The target is the interleukin-1 receptor type 2-like protein (isoform X2) from Pelobates, a genus of spadefoot toads; the sequence shown may be only one domain of it.

Target sequence: MPFISRAPAQPALNKLPAILKPENCTIFTKEGGNFTINCTAESTWRDFNLVYWLANNNFIENEFPDGRVSEGPEKINQTQNVYTVQKSLIFSPTKQEDFNTNFTCVIQDPAGVDVKHIILKKEPAAAKV

The binder is a nanobody, a single antibody domain that reaches its target mainly through three loops, CDR1, CDR2 and CDR3. Residues in both chains are numbered sequentially along the sequence shown, not by an antibody scheme.

Starting nanobody sequence: EVQLVESGGGLVQPGGSLRLSCTASGMIFDILMMGWYRQAPGNQRELAATIFIKDITYYADSVKGRFTISRDKNTVYLQMNSLKPEDTAVYYCHLVALSGGRTQAQYWGQGTQVTVSS

Structure prediction before any mutation:
Amino acid sequence: MPFISRAPAQPALNKLPAILKPENCTIFTKEGGNFTINCTAESTWRDFNLVYWLANNNFIENEFPDGRVSEGPEKINQTQNVYTVQKSLIFSPTKQEDFNTNFTCVIQDPAGVDVKHIILKKEPAAAKV
Amino acid sequence: EVQLVESGGGLVQPGGSLRLSCTASGMIFDILMMGWYRQAPGNQRELAATIFIKDITYYADSVKGRFTISRDKNTVYLQMNSLKPEDTAVYYCHLVALSGGRTQAQYWGQGTQVTVSS
Repeated sequence: MPFISRAPAQPALNKLPAILKPENCTIFTKEGGNFTINCTAESTWRDFNLVYWLANNNFIENEFPDGRVSEGPEKINQTQNVYTVQKSLIFSPTKQEDFNTNFTCVIQDPAGVDVKHIILKKEPAAAKV
Repeated sequence: EVQLVESGGGLVQPGGSLRLSCTASGMIFDILMMGWYRQAPGNQRELAATIFIKDITYYADSVKGRFTISRDKNTVYLQMNSLKPEDTAVYYCHLVALSGGRTQAQYWGQGTQVTVSS
């Protein structure tokens, strides 16, 4: 083990946050179309859970300042003491560069962090000469 | 190898102030959060303050209003004002960064002692 991985404070109080969706790390889509990826995550923290997307480990708004790739509104549901948070990544439209970009959904709260790396691949298409 | 180096601990009278700092040495990419935990004798380690991306901050109720967390690149600071005897603890720097895989990497400092006593 390269370092201590256990939560050091309040070990019985809160679970680590977790990303539930997407389940697959590869998503197929076409270049030039509108496209949306939804990240769904869970936290036991009411106020200090944060779900966001990165592109090549940069904030979406910094990587795509023209807004072609943007984050949608946050949607939050609660069941008992668990908060489910959804954050969309929206392509309007997809471009070639997106297929060479590592997209990451992150959930973090004071207990910790979970991440999901997503790559886009082009759908097969009939070749034209 | 990544190492966290804390400084700024010491002995101070009640009502005094200290400023802790923690610098990450080595190659660290994509820091997601940095923070300070503390452990008093006979107690479990507890989170005192955390700074997230975009400088979003969290403070435990016991320190809110007295402690201020901030960061500058690979260095995180904890300004501790109006210190009380119950703030006496070893303070540990904590850092979470993206790993090359699907999980985060966590790093811990060795701790710096803060003692608040008359």

The complexes are modelled and the binding effects are predicted from those models; nothing here is measured.

In the starting model, CDR2 does much of the work. Binder F52 lies against target Q108, D109 and P110. Binder I53 covers a greasy patch of target L50, Y52 and F59, while binder K54 rests on F59 and forms a salt bridge with target E61. Binder Y58 packs against target W45, F48 and P110. From CDR3, binder V96 and Q104 both meet target V113, and Q104 also hydrogen-bonds to that residue's backbone. From CDR1, the backbone of binder L32 hydrogen-bonds to target Q108. Each variant below is compared with the template, the best design so far, which at first is this starting nanobody.

The first variant carries F52N/R102H. It ranks far lower than the template. In the template, binder F52 packs on target Q108, D109 and P110, and R102 in CDR3 only grazes V115 and H117. With both substitutions, the model finds no dependable placement for the nanobody, so there are no new contacts to interpret. A likely factor is that asparagine is small and polar and cannot replace the broad aromatic surface of F52. The template is unchanged.

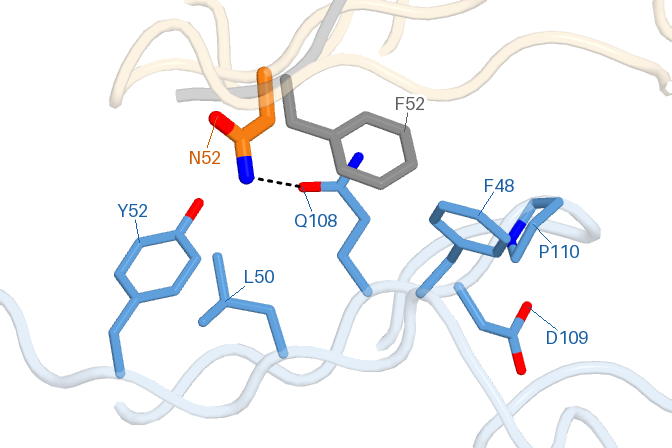
Close-up of F52N, with the old side chain in gray, the new one in orange and target residues, including F48, L50, Q108, D109 and P110, in blue. In every panel, a dashed line is a polar contact in that particular model; the text counts only contacts that most of the models share.

K54M/Q106R comes next, and it is predicted to impair binding. Binder K54 starts out on target F59, paired with the acidic E61. Methionine carries no charge, so it cannot keep that salt bridge, and in the new model it lies on target P8 instead. Binder Q106, which had only a slight contact with target I4, becomes an arginine near target K87, where two positive charges face each other. Both changes look electrostatically unfavorable, but the whole nanobody also sits differently, so neither can be singled out. The template stays the starting design.

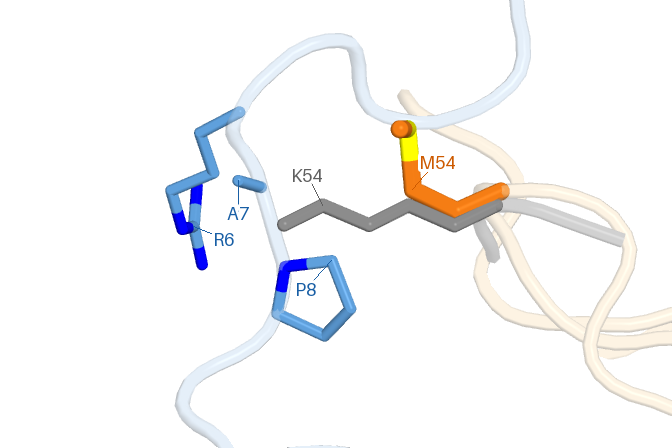
Close-up of K54M, with the old binder laid onto the new pose and target R6, A7 and P8 drawn.

The next variant combines T57W/Y58W/Q106F, and it ranks lower than the template. Binder W58 keeps the contacts of Y58 with target W45, F48 and P110. W57 touches F48 as lightly as T57 did, and F106 now packs on target M1. Binder Q104 even gains a hydrogen bond to target D114 as the nanobody shifts. These contacts don't explain the lower rank. They do show that added aromatic bulk need not bring a predicted gain. The template is again kept.

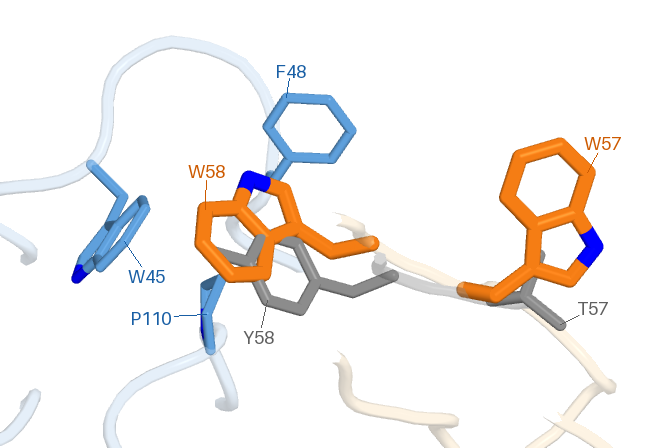
Close-up of Y58W and T57W, with target W45, F48 and P110 drawn.

F52Y/V96R/R102S is predicted to improve binding by a large margin, and it becomes the new template. Binder Y52 packs on target F48, L50 and Q108, and its side chain hydrogen-bonds to the backbone of F48. Binder V96 had only packed on V113; R96 packs on G112 and V113 and hydrogen-bonds to the backbone of D109 and P110. S102 has no lasting contact, where R102 had only a weak one. The nanobody shifts as well: binder L47 and Y58 gain hydrogen bonds to the backbone of target Q10 and N49, while D30 and L98 lose their contacts. The added polar groups on Y52 and R96 plausibly help, but the three substitutions arrive together and can't be ranked against each other.

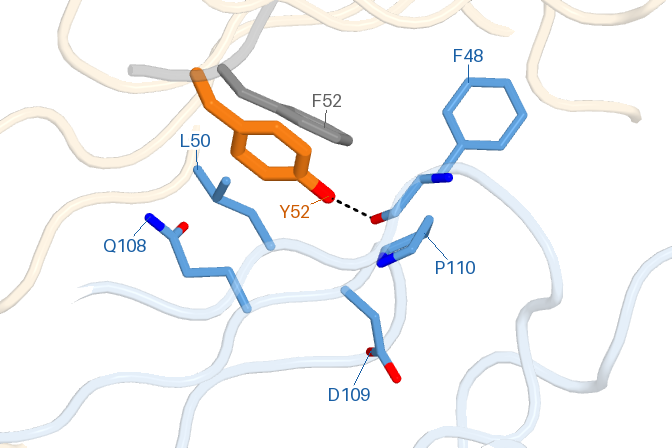
Close-up of F52Y, with target F48, L50, Q108, D109 and P110 drawn.

On this new template, the variant I53R/R96K/S102D is predicted to impair binding severely. Binder I53 had covered target L50, Y52 and F59, R96 had held the D109–P110 backbone, and S102 had touched nothing steadily. The variant has no reliable modelled placement, so its own contacts can't be read. One plausible problem is a charged arginine facing the largely hydrophobic patch beneath position 53. The template stands.

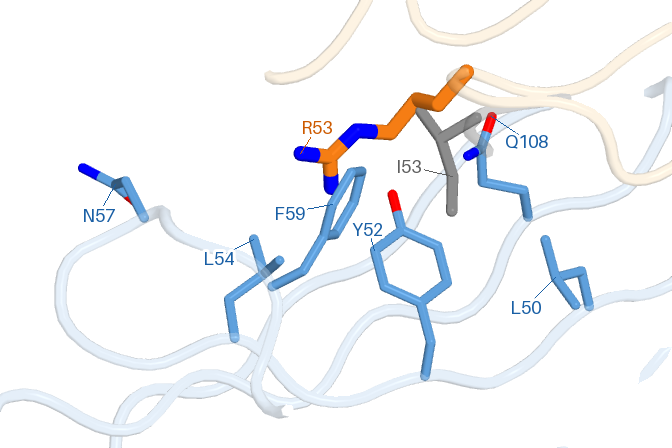
Close-up of I53R, with the variant laid onto the earlier design's pose and target L50, Y52, L54, N57, F59 and Q108 drawn.

I53P/K54R changes two neighbors in CDR2. It ranks higher than the template and replaces it. Binder P53 keeps only the contact with target F59, giving up L50 and Y52. R54 stays on F59 and now forms salt bridges with both E61 and E71, where K54 had reached only E61. Binder R96 also gains a hydrogen bond to target Q108. Pairing one positive side chain with two acids is a reasonable explanation for the predicted gain, though the share owed to proline is unknown.

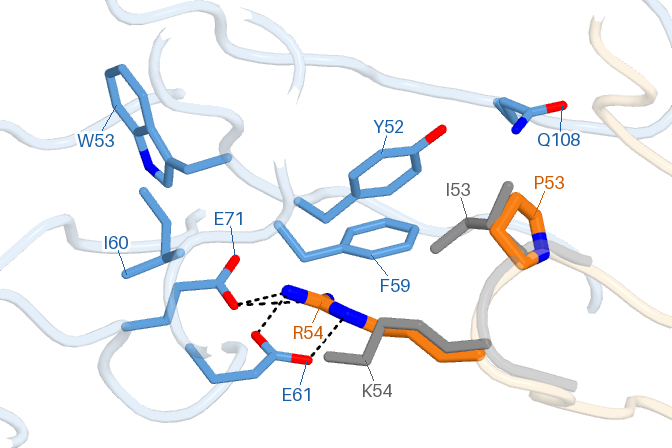
Close-up of K54R and I53P, with target Y52, F59, E61, E71 and Q108 among the residues drawn.

With L32D/R54Y/Y58M, the variant falls far below the template in predicted rank. D32 loses the backbone hydrogen bond that binder L32 made to target Q108. Y54 packs on target L54 and F59 but makes no salt bridge to E61 or E71. M58 still lies on F48 without the hydrogen bond that Y58 made to the N49 backbone. Some packing appears elsewhere, including binder R96 on target A111. The simplest inference is that this packing doesn't make up for the lost polar and charged contacts. The template is unchanged.

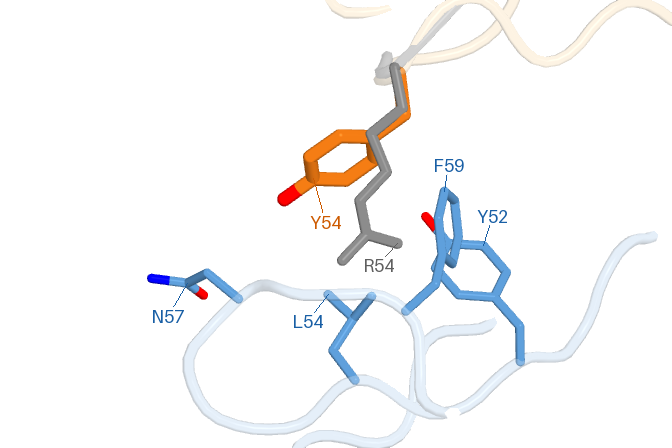
Close-up of R54Y, with the old binder laid onto the new pose and target Y52, L54, N57 and F59 drawn.

P53I/R96H is predicted to impair binding, again by a large margin. Binder I53 actually touches more of the target than P53 did, packing on Y52 as well as F59. H96, however, only packs on G112 and V113, and every hydrogen bond R96 made to Q108, D109 and P110 is gone. The nanobody also shifts, and binder L47 loses its contacts with target Q10, W45 and F48. Histidine is shorter than arginine, which may be why it cannot make the same bonds. The template stays in place.

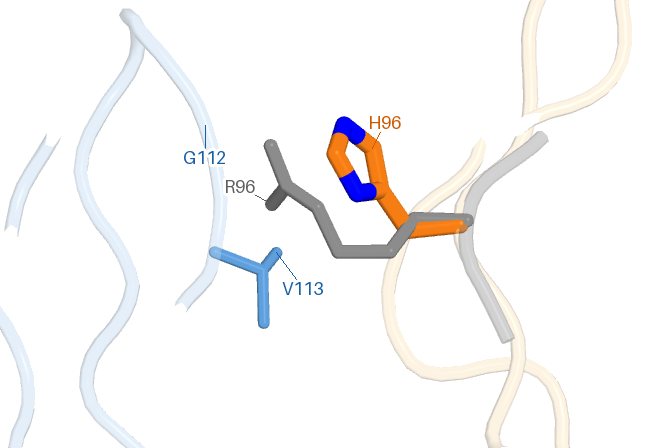
Close-up of R96H, with the old binder laid onto the new pose and target G112 and V113 drawn.

The pair P53G/Y58F ranks lower than the template, though the drop is not among the largest. G53 has no side chain to lay on target F59, where P53 had packed. F58 keeps its place on F48 but lacks the hydroxyl of tyrosine, and the hydrogen bond to the N49 backbone disappears. Binder R54 also loses its salt bridge to E71, and R96 trades some hydrogen bonds for contacts with A111. The lost surface and lost hydroxyl both fit the result, but it can't be divided between them. The template is retained.

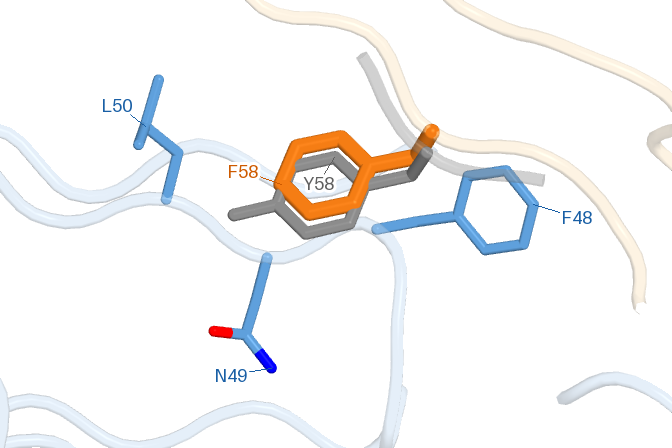
Close-up of Y58F, with target F48, N49 and L50 drawn.

F29V/Y52F/R96L is predicted to impair binding severely. Position 29 has no steady contact with the target before or after. Binder F52 still packs on target F48, L50 and Q108, and adds D109, but cannot make the hydrogen bond to the F48 backbone. L96 packs on A111 and G112 without any of R96's hydrogen bonds. Here the packing is largely kept while polar contacts vanish, which suggests that the polar contacts matter to the prediction. The template doesn't change.

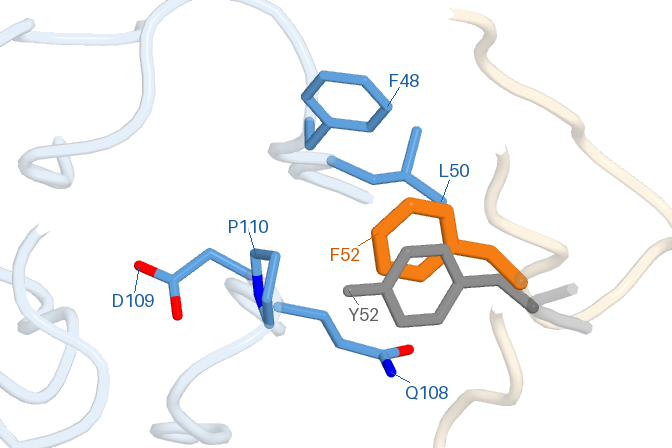
Close-up of Y52F, with target F48, L50, Q108, D109 and P110 drawn.

In Y52E/Y59N/Q104Y, the variant ranks far lower than the template. Binder E52 packs on target L50 and hydrogen-bonds to Q108, but it loses both the packing on F48 and the hydrogen bond to its backbone. N59 brushes F48 just as Y59 did, and Y104 keeps the contacts Q104 had with V113. Glutamate has no aromatic ring to set against F48, a plausible part of the predicted loss. The earlier template is kept.

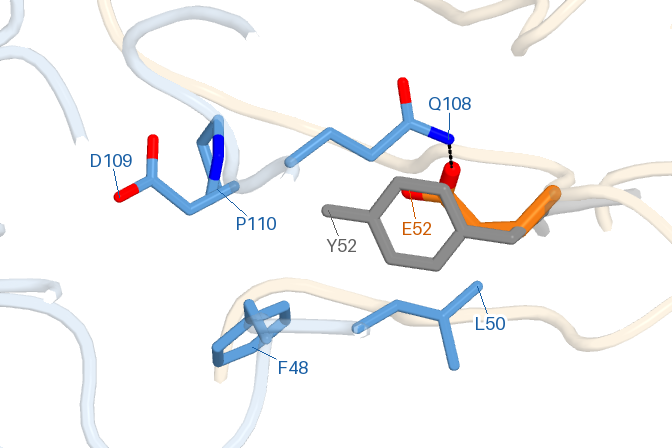
Close-up of Y52E, with target F48, L50, Q108, D109 and P110 drawn.

Y52F/R54S/R96N changes three contact positions at once, and a large loss of binding is predicted. Binder F52 packs on target L50 and Q108 but no longer on F48, and its hydrogen bond is gone. S54 still rests on F59 without either salt bridge. N96 makes only weak contact with D109, G112 and V113. All three replacements are less able to make the template's polar or charged contacts, so the result fits, but it doesn't say which loss weighs most. The template holds.

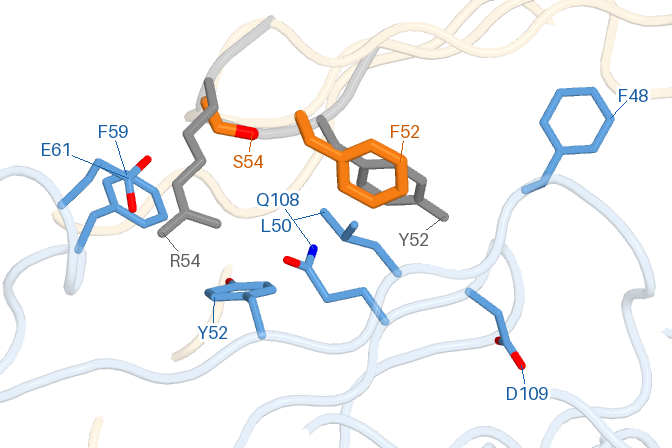
Close-up of Y52F and R54S, with target F48, L50, F59, E61 and Q108 among the residues drawn.

The variant L32Y/Y52K/Y59F also ranks far below the template. In the template, the backbone of binder L32 bonds to target Q108, Y52 engages F48, L50 and Q108, and Y59 only skims F48. The variant yields no trustworthy model of the complex, so the fate of these contacts is unknown. Lysine lacks the aromatic ring of Y52, which may contribute. The template remains as before.

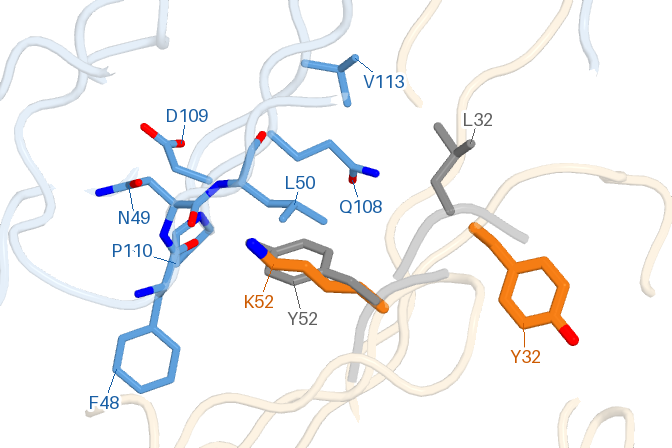
Close-up of Y52K and L32Y, with the variant laid onto the earlier design's pose and target F48, L50, Q108 and V113 among the residues drawn.

P53Q/R54F/Q104V is another severe loss by prediction. Binder Q53 and F54 both still pack on target F59, but F54 has no charge to pair with E61 and E71. V104 packs on V113 without the hydrogen bond Q104 made to its backbone. The nanobody shifts too: L32 loses its backbone bond to Q108, and Y52 comes away from F48. The missing charge at position 54 is a sensible suspect among several changes. The template is not replaced.

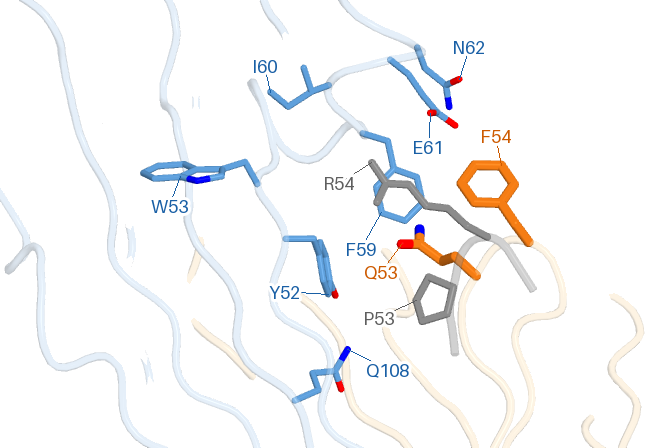
Close-up of R54F and P53Q, with target Y52, F59, E61 and Q108 among the residues drawn.

I56A/Y58K/R96S ranks far lower than the template. Binder A56 still packs on target L50, as I56 did, though with a smaller side chain. K58 stays on F48 but loses the hydrogen bond to the N49 backbone. S96 has no steady contact at all, and Y52 lets go of F48. Serine is too short to stand in for arginine's long, charged side chain, which probably accounts for some of the predicted loss. The template carries on unchanged.

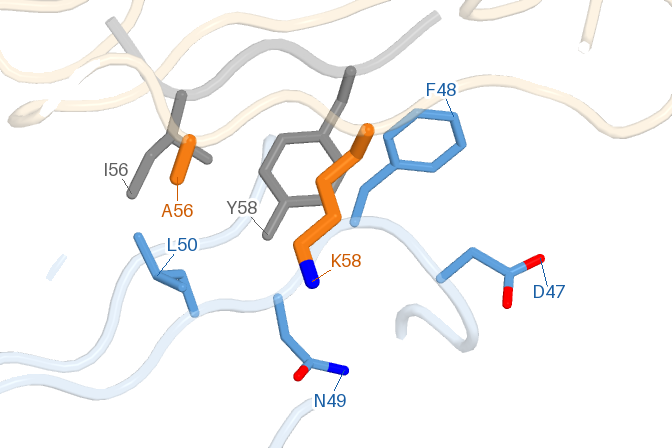
Close-up of Y58K and I56A, with target D47, F48, N49 and L50 drawn.

M33S/T57P/Q104V is predicted to improve binding, and it becomes the template. The contacts give little reason. Binder M33 only brushed target Q108 and P110, and S33 still touches Q108 lightly. Position 57 has no steady contact before or after. V104 gives up the hydrogen bond to the V113 backbone and most of the packing there. The one gain is that binder P53 now also packs on target Y52. V104 also appeared in a variant that ranked far lower, so the surrounding substitutions evidently matter.

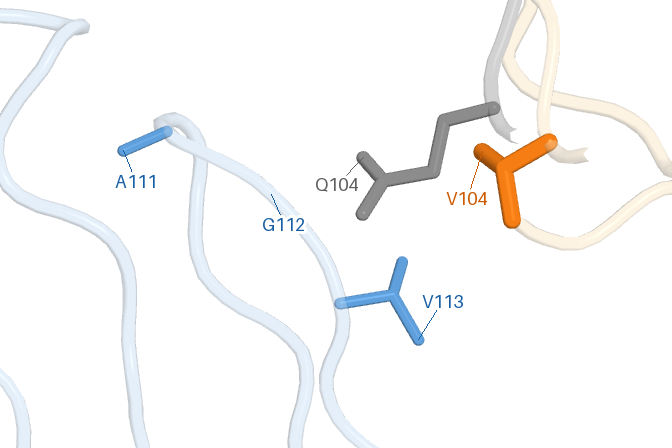
Close-up of Q104V, with target A111, G112 and V113 drawn.

Y52F/R54G is then tried on that template, and it is predicted to impair binding severely. Binder Y52 had packed on target F48, L50 and Q108 with a hydrogen bond to the F48 backbone, and R54 had paired with E61 and E71 while resting on F59. No dependable model of the new complex emerges. Phenylalanine lacks the hydroxyl and glycine lacks any side chain, so both substitutions remove groups the template was using. The template stands.

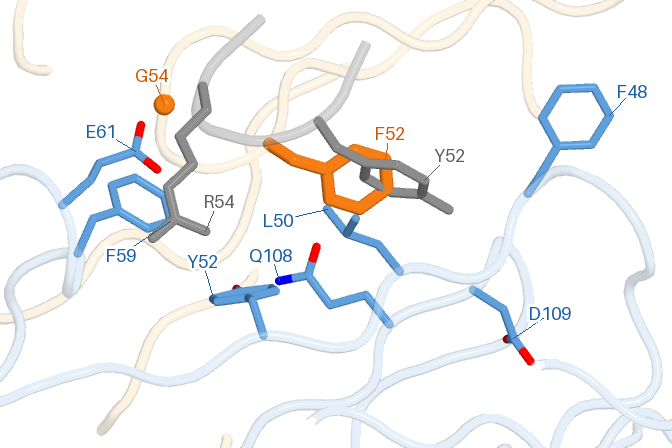
Close-up of Y52F and R54G, with target F48, L50, F59, E61 and Q108 among the residues drawn.

The best design overall is therefore the M33S/T57P/Q104V variant, which also carries the earlier F52Y, I53P, K54R, V96R and R102S. It is predicted to bind far better than the starting nanobody.

Final nanobody sequence: EVQLVESGGGLVQPGGSLRLSCTASGMIFDILSMGWYRQAPGNQRELAATIYPRDIPYYADSVKGRFTISRDKNTVYLQMNSLKPEDTAVYYCHLRALSGGSTVAQYWGQGTQVTVSS

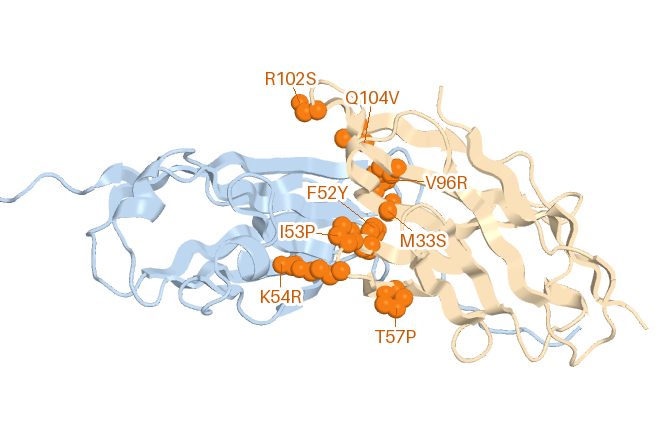
The whole final complex, with the target in pale blue, the binder in pale orange and the side chains that differ from the start as orange spheres.

For this target, the predictions favor a binder that combines aromatic packing with well-placed polar and positive groups. At binder position 52, they favor tyrosine, whose ring meets target F48, L50 and Q108 while its side chain bonds to the F48 backbone; variants with phenylalanine, glutamate or lysine there all rank far lower. At 54, they favor arginine, a long positive side chain that can pair with target E61 and E71; uncharged replacements all rank lower. At 96, arginine again stands out, bonding to Q108 and to the backbone of D109 and P110, and lysine, histidine, leucine, asparagine and serine all appear in variants that rank far lower. Tyrosine at 58 suits F48 and the N49 backbone, with no replacement yet ranking higher.

Proline at 53 is kept in the best design, resting on target Y52 and F59, though its own contribution is never isolated. Leucine at 32 matters in the models through its backbone bond to Q108, and both replacements tried there accompany large predicted losses. Positions 33, 57, 102 and 104 make little or no contact in the final model, so their substitutions are best seen as compatible with the design rather than as proven sources of its gain.

What the predictions advise against is removing the positive charge at 54, trading arginine at 96 for a shorter or uncharged side chain, or assuming that more packing makes up for lost polar contacts. Because these substitutions were always tested in combination, each lesson is a well-supported guess rather than a measured effect, and single substitutions would be the natural way to test it.